Scientist: What is the target, and what are we putting against it?

Colleague: It is a Rieske protein from an archaeon, *Candidatus* Bathyarchaeota; proteins of this family carry an iron-sulfur cluster. The binder is an antibody Fv, a heavy-chain and a light-chain variable domain.

Scientist: Here are the sequences we start from, each chain numbered sequentially from its first residue.

Target: MPSIDEADLKDGTMKMVNVSGKDILLARIGNEVFGVSNICPCRGCDLSKGKLEGYIVSCPCHDWKFDVRTGVYLKTNKKVLTIYRCKIENGKIHIEIF

Starting binder: VH: QVQLQESGPGLVKPSETLSLTCTVSGGSISDVYDYWGWIRQPPGKGLEWIGSINILGFTDYNPSLKSRVTISVDTSKNQFSLKMNSMTAADTAVYYCAREGLRRVGGGGSGYTATFDYWGQGTLVTVSS VL: QSALTQPPSVSGAPGQRVAISCTGSSALIGAGTKAHWYQQLPRTAPKLLIYGSRNRPSGVPDRFSGSQSGTSASLVITGLQPEDEADYFCQSLDSSTMSDVFGTGTKVTVL

Computed backbone of the complex, before any changes:
Amino acid sequence: MPSIDEADLKDGTMKMVNVSGKDILLARIGNEVFGVSNICPCRGCDLSKGKLEGYIVSCPCHDWKFDVRTGVYLKTNKKVLTIYRCKIENGKIHIEIF
Amino acid sequence: QVQLQESGPGLVKPSETLSLTCTVSGGSISDVYDYWGWIRQPPGKGLEWIGSINILGFTDYNPSLKSRVTISVDTSKNQFSLKMNSMTAADTAVYYCAREGLRRVGGGGSGYTATFDYWGQGTLVTVSS
Amino acid sequence: QSALTQPPSVSGAPGQRVAISCTGSSALIGAGTKAHWYQQLPRTAPKLLIYGSRNRPSGVPDRFSGSQSGTSASLVITGLQPEDEADYFCQSLDSSTMSDVFGTGTKVTVL
């Protein structure tokens, strides 16, 4: 299972990582870490360059908003982003790739 | 291999609406990251992007044409369509459909770029009374 | 309107090198936006030739190359062949409008 150091992802922040050939946005809220596809379907904009407010990431291009817990695009309530399960264990953030 | 084919009338009267359909084969309209676009080319002139749509119905249009263009997608038929209102002689052109797919390029940013990687053969639409 | 400007025509003898420029605003060609190139042979649809400034899709000969600097992109054809006689278009995504913009087009003539 791929991992990164927990210290590399601070509370309230997000970071793009490339693991197993996938670009994954990691978002940390408290002791929770969420992983979603980093590539916005608004023609491939980089979600890590947007804003994280609570559980909501906003795309910098068209200001599309997604819930990082579910991958849902808020305007339509449809799941759009792939979810990657994450857990914090022994000072590392582990990322499930399927 | 993905193939695209335009269909529709080749002759449209002034002020009427153009309606074209693009049928996709050898692949499917199923990936939210793929856009499906319409591009036109007046005889002897350059390429003009009309607009692009994805499977969720998100659409971007050329601002100069936006007021009279509608693009739609029907995933069950593996097709997408163009309607253009108020046609004039200046709209006479070859109309192409194309896939606007993501390709990895690396470097900063997202590392991806959208390109028109598959094109239909084009269909000539003449606006004449 | 946003424009990607190309020379109307260039020409060269077989075996020679030709270069085609594509210039625009920083919203069209710049740090966050990459130019793509399409070849259009007579009476055919355009074909993707170069993407992301410099990348060749499978099947495109290595005599075609691309580069980008500042607000300008360039397509270079070395070892010019008769079959390279075509129209060439650059294209990018305007980052300010999320609109695709094609260049004005360049006719390459092989002498």

Scientist: Where does the binder sit?

Colleague: On the loop running from I39 to D46 of the target, with R43 at its center. Around it lie the target's H62, W64, Y73 and V80, with D23 off to one side. In the starting model, heavy-chain Y33 and Y35 in CDR-H1 each hydrogen-bond to the target's backbone, at I39 and P41. Heavy-chain D60 and E100 and light-chain D100 all form salt bridges with R43, and heavy-chain R104 forms one with D23.

Scientist: How is each effect judged?

Colleague: Only by calculation: a model predicts the complex and scores its interface, so both the structures and the rankings are computed, and nothing has been measured in a lab.

Scientist: The first candidate joins two substitutions, heavy-chain A114N in CDR-H3 and light-chain D100N in CDR-L3. How does it compare with the starting design?

Colleague: It ranks better and becomes the incumbent. Heavy-chain A114 had no steady contact, while N114 rests against the target's R43. Light-chain N100 gives up its salt bridge with R43 and now only grazes it. Heavy-chain L56 also settles against W64 and Y73. Perhaps R43 can spare one acid because heavy-chain D60 and E100 still pair with it, but the two substitutions aren't separated.

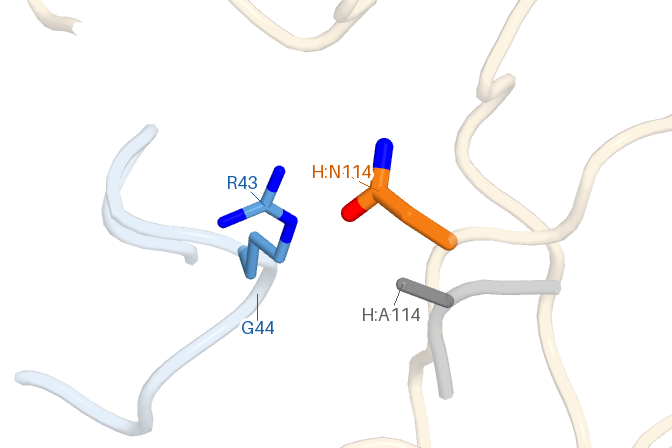
Heavy-chain A114N near the target's R43 and G44, with the old side chain in gray, the new one in orange and the target's residues in blue. Each close-up shows one of several predicted models, with close polar atoms joined by dashes; only those that persist from model to model count as bonds in the text.

Scientist: Next is heavy-chain Y33I/S110G, one change in CDR-H1 and one in CDR-H3.

Colleague: Predicted affinity decreases, and the incumbent stays. Y33 hydrogen-bonds to the backbone of the target's I39 and lies against I39, C40 and P41; I33 keeps only the I39 contact. G110 loses S110's contact with D46. The likeliest reason is that isoleucine is smaller and has no polar group to replace the hydrogen bond, though S110G may contribute.

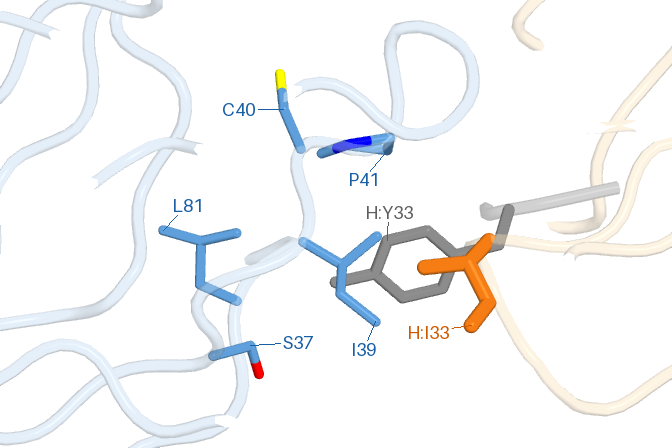
Heavy-chain Y33I beside the target's S37, I39, C40, P41 and L81.

Scientist: What about heavy-chain Y112T with light-chain N100R? Both sit in third CDR loops.

Colleague: It scores far below the incumbent, which is kept. Y112 had been resting on the target's I39, and light-chain N100 had been just brushing R43. With both replaced, the model can't place the binder with any confidence, so there are no new contacts to interpret. One plausible factor is that R100 brings a positive charge close to the positive R43.

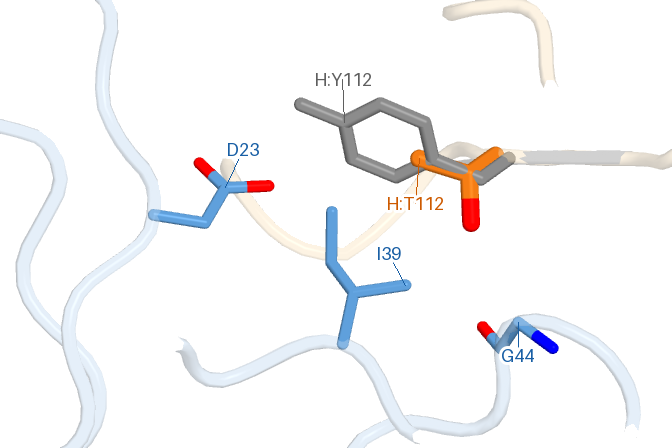
Heavy-chain Y112T near the target's D23, I39 and G44.

Scientist: Position 112 again, now as heavy-chain Y35L/Y112N.

Colleague: This candidate is disfavored by the calculation, so the incumbent carries on. L35 still touches the target's R43 but loses Y35's hydrogen bond to the backbone of P41. N112 exchanges the I39 contact for a hydrogen bond to D23. Leucine has no polar group to hold that backbone, which may be the cost, but N112 could share the blame.

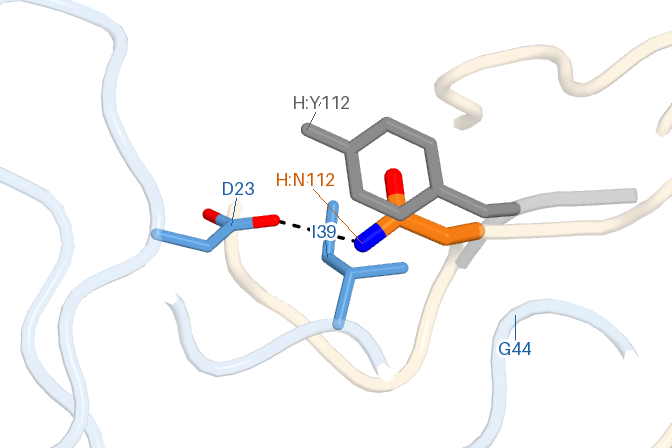
Heavy-chain Y112N near the target's D23, I39 and G44.

Scientist: Then heavy-chain N54I/R104I, in CDR-H2 and CDR-H3. Does swapping two polar side chains for greasy ones help?

Colleague: No, it ranks worse than the incumbent, which remains. Position 54 changes little: asparagine and isoleucine both make only slight contact with the target's P41 and W64. R104, however, loses its salt bridge with D23, and I104 finds no steady partner. The lost charge pair is the more visible suspect, though this pairing can't prove it.

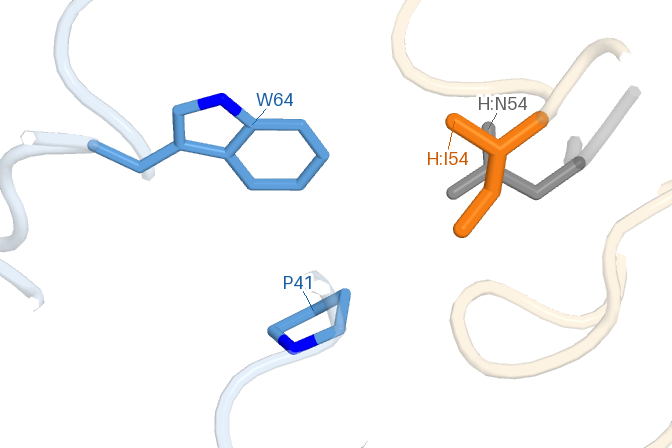
Heavy-chain N54I near the target's P41 and W64.

Scientist: Heavy-chain Y35W/Y112K keeps a large aromatic in CDR-H1 and puts a lysine in CDR-H3.

Colleague: The incumbent scores above it and stays in place. That is hard to read from the contacts. W35 still hydrogen-bonds to the backbone of the target's P41, still covers R43 and adds C42, while K112 still lies against I39. Heavy-chain L56 does lose W64, but nothing here clearly accounts for the drop.

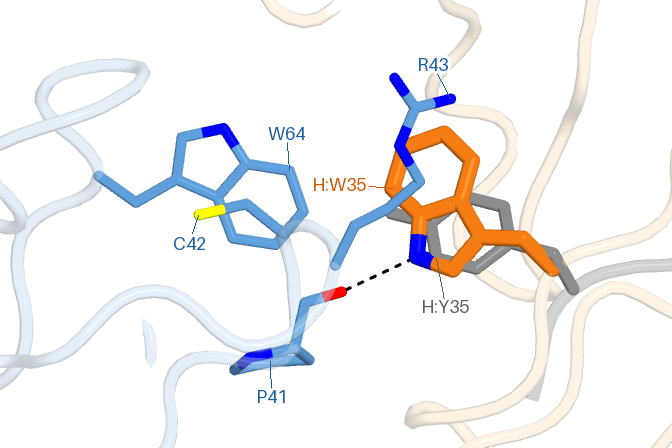
Heavy-chain Y35W beside the target's P41, C42, R43 and W64.

Scientist: Now both CDR-H1 tyrosines shrink at once: heavy-chain Y33T/Y35A.

Colleague: Predicted affinity falls sharply, and the incumbent is unchanged. Both tyrosine hydrogen bonds, to the backbones of the target's I39 and P41, disappear. T33 touches only I39, and A35 has little more than a glancing contact with R43. Heavy-chain N54 picks up hydrogen bonds to the backbones of P41 and C42, evidently not enough to compensate. Losing two big aromatic side chains together probably leaves too little surface in contact.

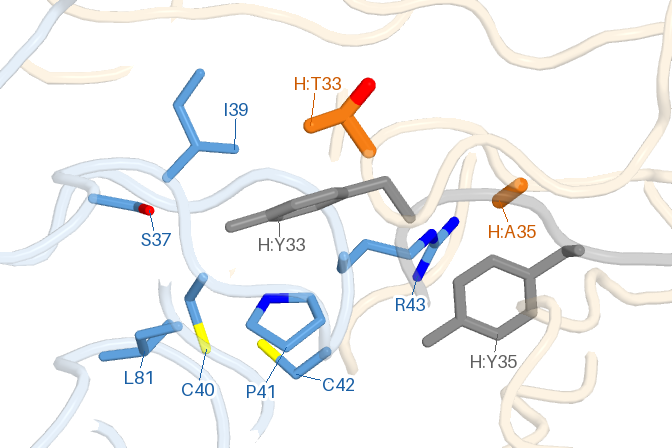
Heavy-chain Y33T and Y35A near the target's S37, I39, C40, P41, C42, R43 and L81.

Scientist: Heavy-chain L56F/Y112G enlarges a CDR-H2 side chain and removes one in CDR-H3.

Colleague: It is disfavored by the calculation, and the incumbent holds. L56 had nestled against the target's W64, Y73 and V80; F56 keeps only V80. G112 can't reach I39 as tyrosine did, leaving just a backbone-to-backbone hydrogen bond with G44. The lost nonpolar contact is a reasonable explanation, with the blame unassigned between the two positions.

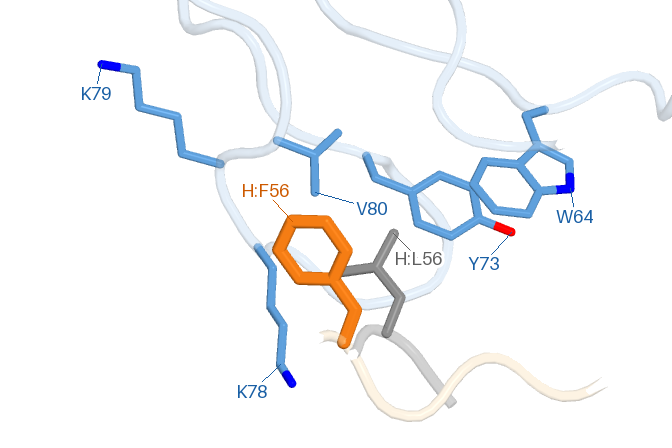
Heavy-chain L56F near the target's W64, Y73, K78, K79 and V80.

Scientist: Heavy-chain Y33F/N54T looks like a finer test, since phenylalanine keeps the ring of Y33.

Colleague: It still ranks worse, so the incumbent stands. F33 touches the same three target residues, I39, C40 and P41, but without the hydrogen bond to the backbone of I39. T54 makes no steady contact, and the unchanged heavy-chain Y35 loses its hydrogen bond to P41. That suggests the hydroxyl of Y33 matters as well as its ring, with the caveat that N54T came along.

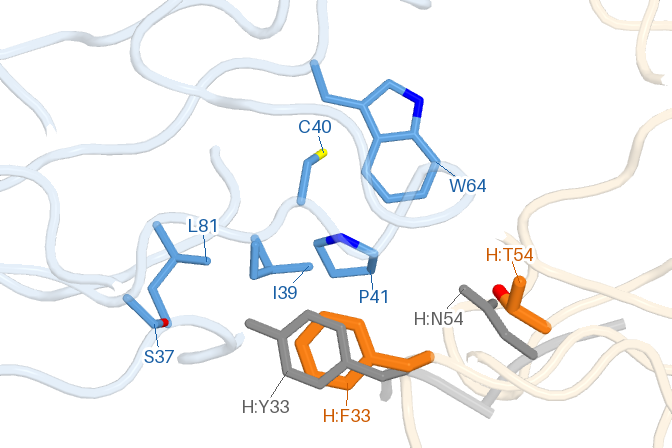
Heavy-chain Y33F and N54T near the target's S37, I39, C40, P41, W64 and L81.

Scientist: And heavy-chain Y35G/Y112Q?

Colleague: Predicted affinity decreases, and nothing is carried forward. The whole binder shifts on the target, so a contact-by-contact comparison is less exact. G35 makes no steady contact, and Q112 leaves I39 for a faint touch on R43, G44, C45 and C61. Heavy-chain N114 also comes away from R43. Glycine has no side chain to anchor CDR-H1, which may be why the placement moves.

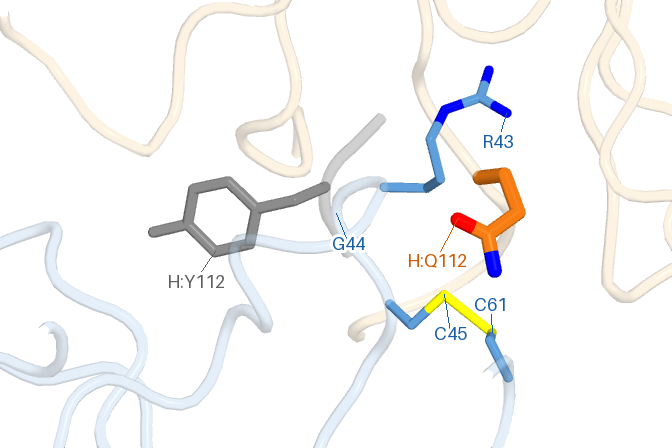
Heavy-chain Y112Q near the target's R43, G44, C45 and C61, with the old binder laid onto the new pose.

Scientist: The next candidate lies wholly in CDR-L3: light-chain L93Y/M98D.

Colleague: It is favored by the calculation and replaces the incumbent, so both substitutions are kept. Y93 rests on the target's R43, as L93 did, but offers an aromatic ring to the positive charge. M98 had only touched H62, whereas D98 hydrogen-bonds to it. A polar partner probably suits a histidine better than methionine does, though the gain belongs to the pair. It comes even as heavy-chain N114 loses its contact with R43.

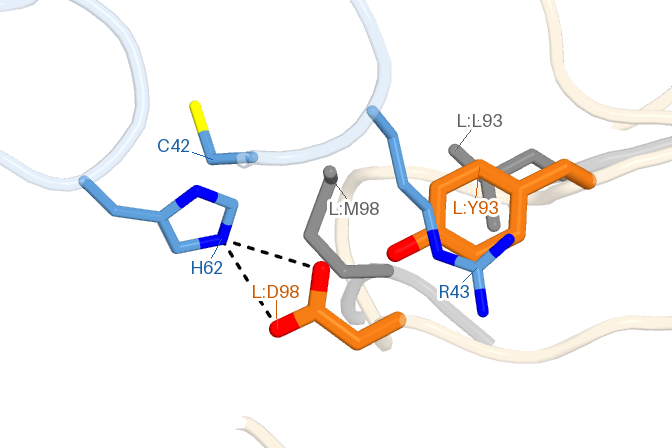
Light-chain M98D and L93Y near the target's C42, R43 and H62.

Scientist: Against that new incumbent, heavy-chain Y33M goes in with light-chain Y93F.

Colleague: It ranks far worse, and the incumbent stays. M33 reaches the same target residues as Y33, namely I39, C40 and P41, but drops the hydrogen bond to the backbone of I39. F93 still lies against R43. The missing hydrogen bond fits the direction of the change, yet the contacts alone don't explain so large a fall.

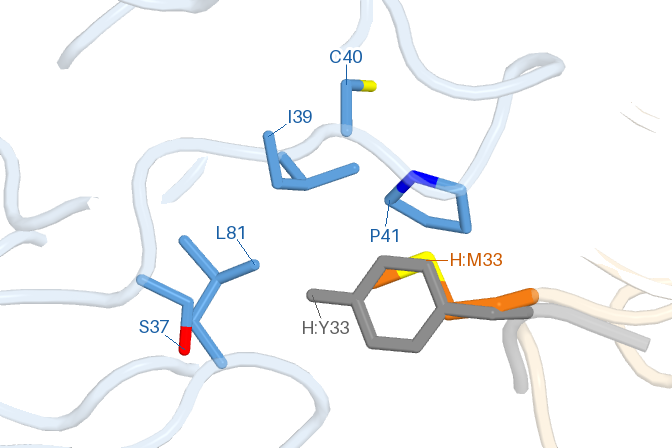
Heavy-chain Y33M beside the target's S37, I39, C40, P41 and L81.

Scientist: Heavy-chain F58Y, in CDR-H2, comes with light-chain D98N.

Colleague: The two are practically level, so the incumbent is retained. F58 had touched the target's H62 and W64; Y58 keeps W64 only. N98 hydrogen-bonds to H62 just as D98 does. Asparagine and aspartate are similar in size and both polar, so a small effect there is unsurprising, though two opposing effects could also cancel.

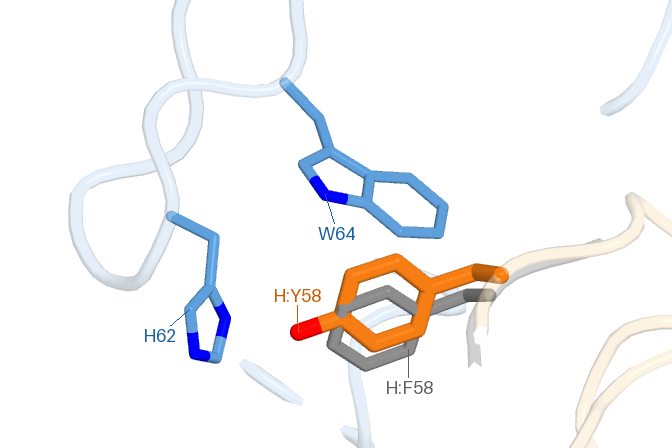
Heavy-chain F58Y near the target's H62 and W64.

Scientist: Heavy-chain R104L with light-chain Y93W removes the charge at 104 again.

Colleague: Predicted affinity hardly moves, and the incumbent is kept. L104 gives up the salt bridge with the target's D23 and gains no steady contact. W93 stays against R43, as Y93 did, and heavy-chain S110 gains a contact with D46. Either the D23 salt bridge counts for little, or the larger aromatic makes up for its loss; this candidate can't tell them apart.

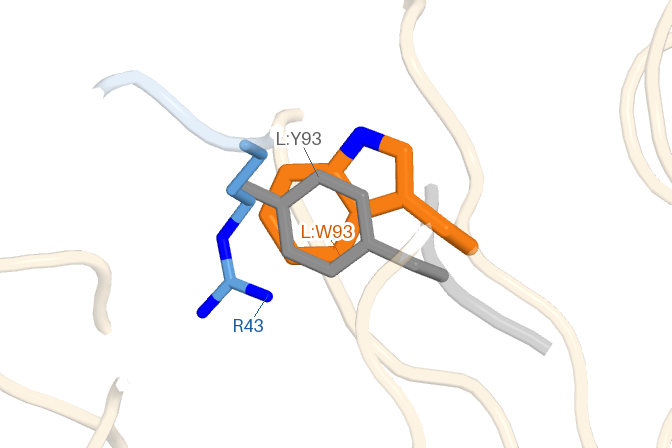
Light-chain Y93W near the target's R43.

Scientist: Heavy-chain L56F returns, this time with light-chain Y93L.

Colleague: It scores below the incumbent, which remains. F56 keeps the target's W64, Y73 and V80 but loses P41. L93 now barely meets R43, where Y93 had rested firmly, although heavy-chain N114 regains a contact there. Leucine lacks the aromatic ring that seems to suit R43, but L56F may be just as responsible.

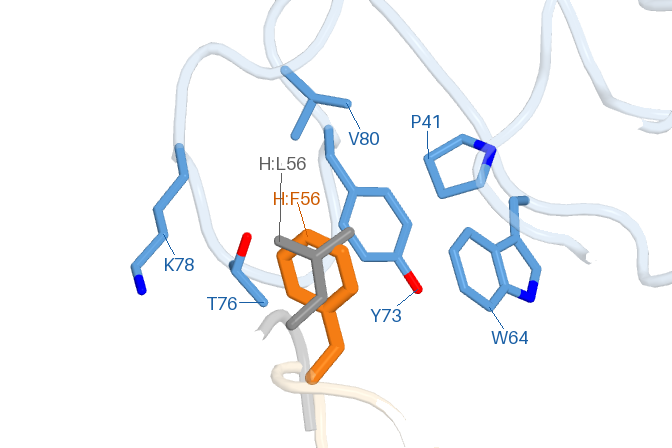
Heavy-chain L56F near the target's P41, W64, Y73, T76, K78 and V80.

Scientist: Heavy-chain S52T/L102K changes CDR-H2 and CDR-H3.

Colleague: The incumbent ranks better and stays. T52 does gain a hydrogen bond to the target's R43, which S52 only skimmed. L102 had slight contact with I39 and G44, and K102 has no steady contact at all. A lysine whose charge finds no partner is a plausible cost, and heavy-chain V32 and L56 each lose a contact too.

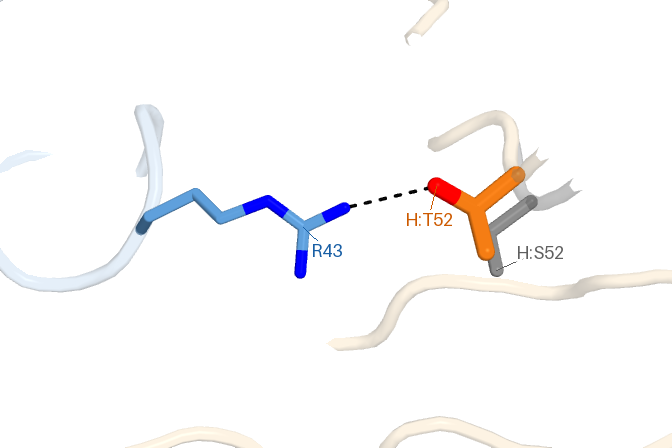
Heavy-chain S52T near the target's R43.

Scientist: Heavy-chain Y33F/F58W keeps an aromatic at both positions.

Colleague: Even so, predicted affinity decreases, and the incumbent is untouched. F33 covers the target's I39, C40 and P41 but again lacks the hydrogen bond to the backbone of I39. W58 touches H62 and W64, exactly as F58 did. The lost hydrogen bond is the clearest difference, though W58's extra bulk isn't ruled out.

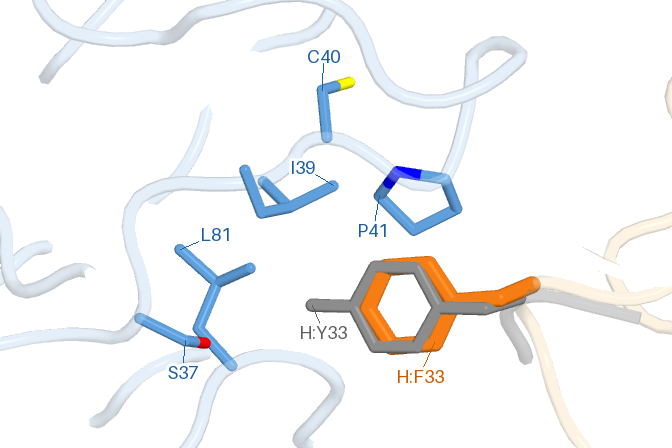
Heavy-chain Y33F near the target's S37, I39, C40, P41 and L81.

Scientist: Heavy-chain F58Y/D60E puts both substitutions in CDR-H2.

Colleague: This one scores above the incumbent and takes its place. Y58 stays against the target's W64 and now hydrogen-bonds to H62, which F58 only touched. E60 keeps the salt bridge that D60 made with R43. The added polar contact may help, but F58Y with D98N brought no gain, so the credit stays with the present combination.

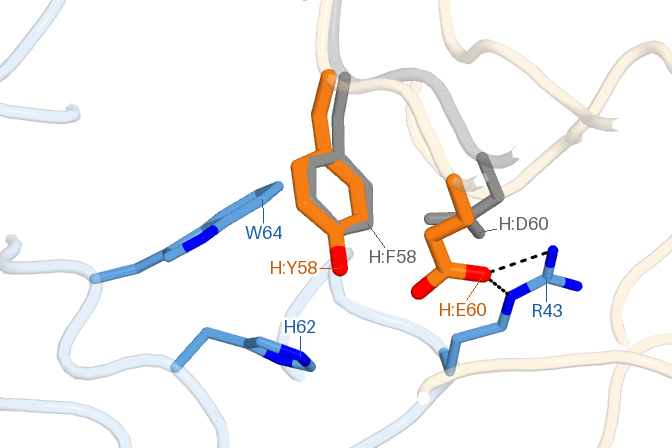
Heavy-chain F58Y and D60E near the target's R43, H62 and W64.

Scientist: So which design is best overall?

Colleague: That last one. It carries heavy-chain F58Y/D60E/A114N and light-chain L93Y/M98D/D100N, and it ranks far better than the starting design.

Final binder: VH: QVQLQESGPGLVKPSETLSLTCTVSGGSISDVYDYWGWIRQPPGKGLEWIGSINILGYTEYNPSLKSRVTISVDTSKNQFSLKMNSMTAADTAVYYCAREGLRRVGGGGSGYTNTFDYWGQGTLVTVSS VL: QSALTQPPSVSGAPGQRVAISCTGSSALIGAGTKAHWYQQLPRTAPKLLIYGSRNRPSGVPDRFSGSQSGTSASLVITGLQPEDEADYFCQSYDSSTDSNVFGTGTKVTVL

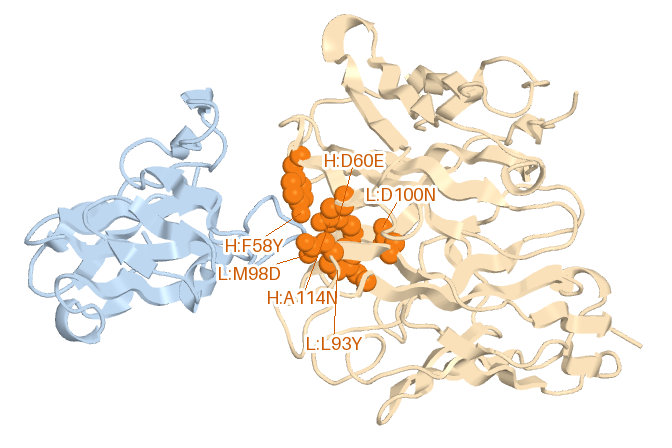
The whole final complex, with the target in pale blue, the binder in pale orange and the side chains that differ from the start as orange spheres.

Scientist: What does this target want from a binder?

Colleague: The predictions favor tyrosine at heavy-chain 33, with its ring over the target's I39, C40 and P41 and its hydrogen bond to the I39 backbone. Isoleucine, threonine, phenylalanine and methionine all lose that bond, and every candidate carrying one ranks worse. They favor tyrosine at heavy-chain 35 too, though tryptophan kept the bond to P41 and its candidate still fell.

Scientist: And the rest of the heavy chain?

Colleague: Tyrosine at 112 looks worth keeping: threonine, asparagine, lysine, glycine and glutamine all appear in losing candidates, though never alone. Leucine at 56 suits the nonpolar patch of W64, Y73 and V80 better than phenylalanine, which lost in both its pairings. Position 58 wants an aromatic, with tyrosine able to reach H62. An acid at 60 pairs with R43, as E100 does. The value of R104 is unsettled, since losing its salt bridge accompanied one decline and one tie.

Scientist: And the light chain?

Colleague: An aromatic at 93 to lie on R43, with tyrosine in the best design and tryptophan roughly level, and a polar side chain at 98 for H62, where aspartate and asparagine both serve. What to avoid is shrinking the CDR-H1 tyrosines or stripping their hydrogen bonds and, more tentatively, adding positive charge around R43. Most substitutions were tried in pairs, so these are computed tendencies, and whether any of these designs really binds is unknown.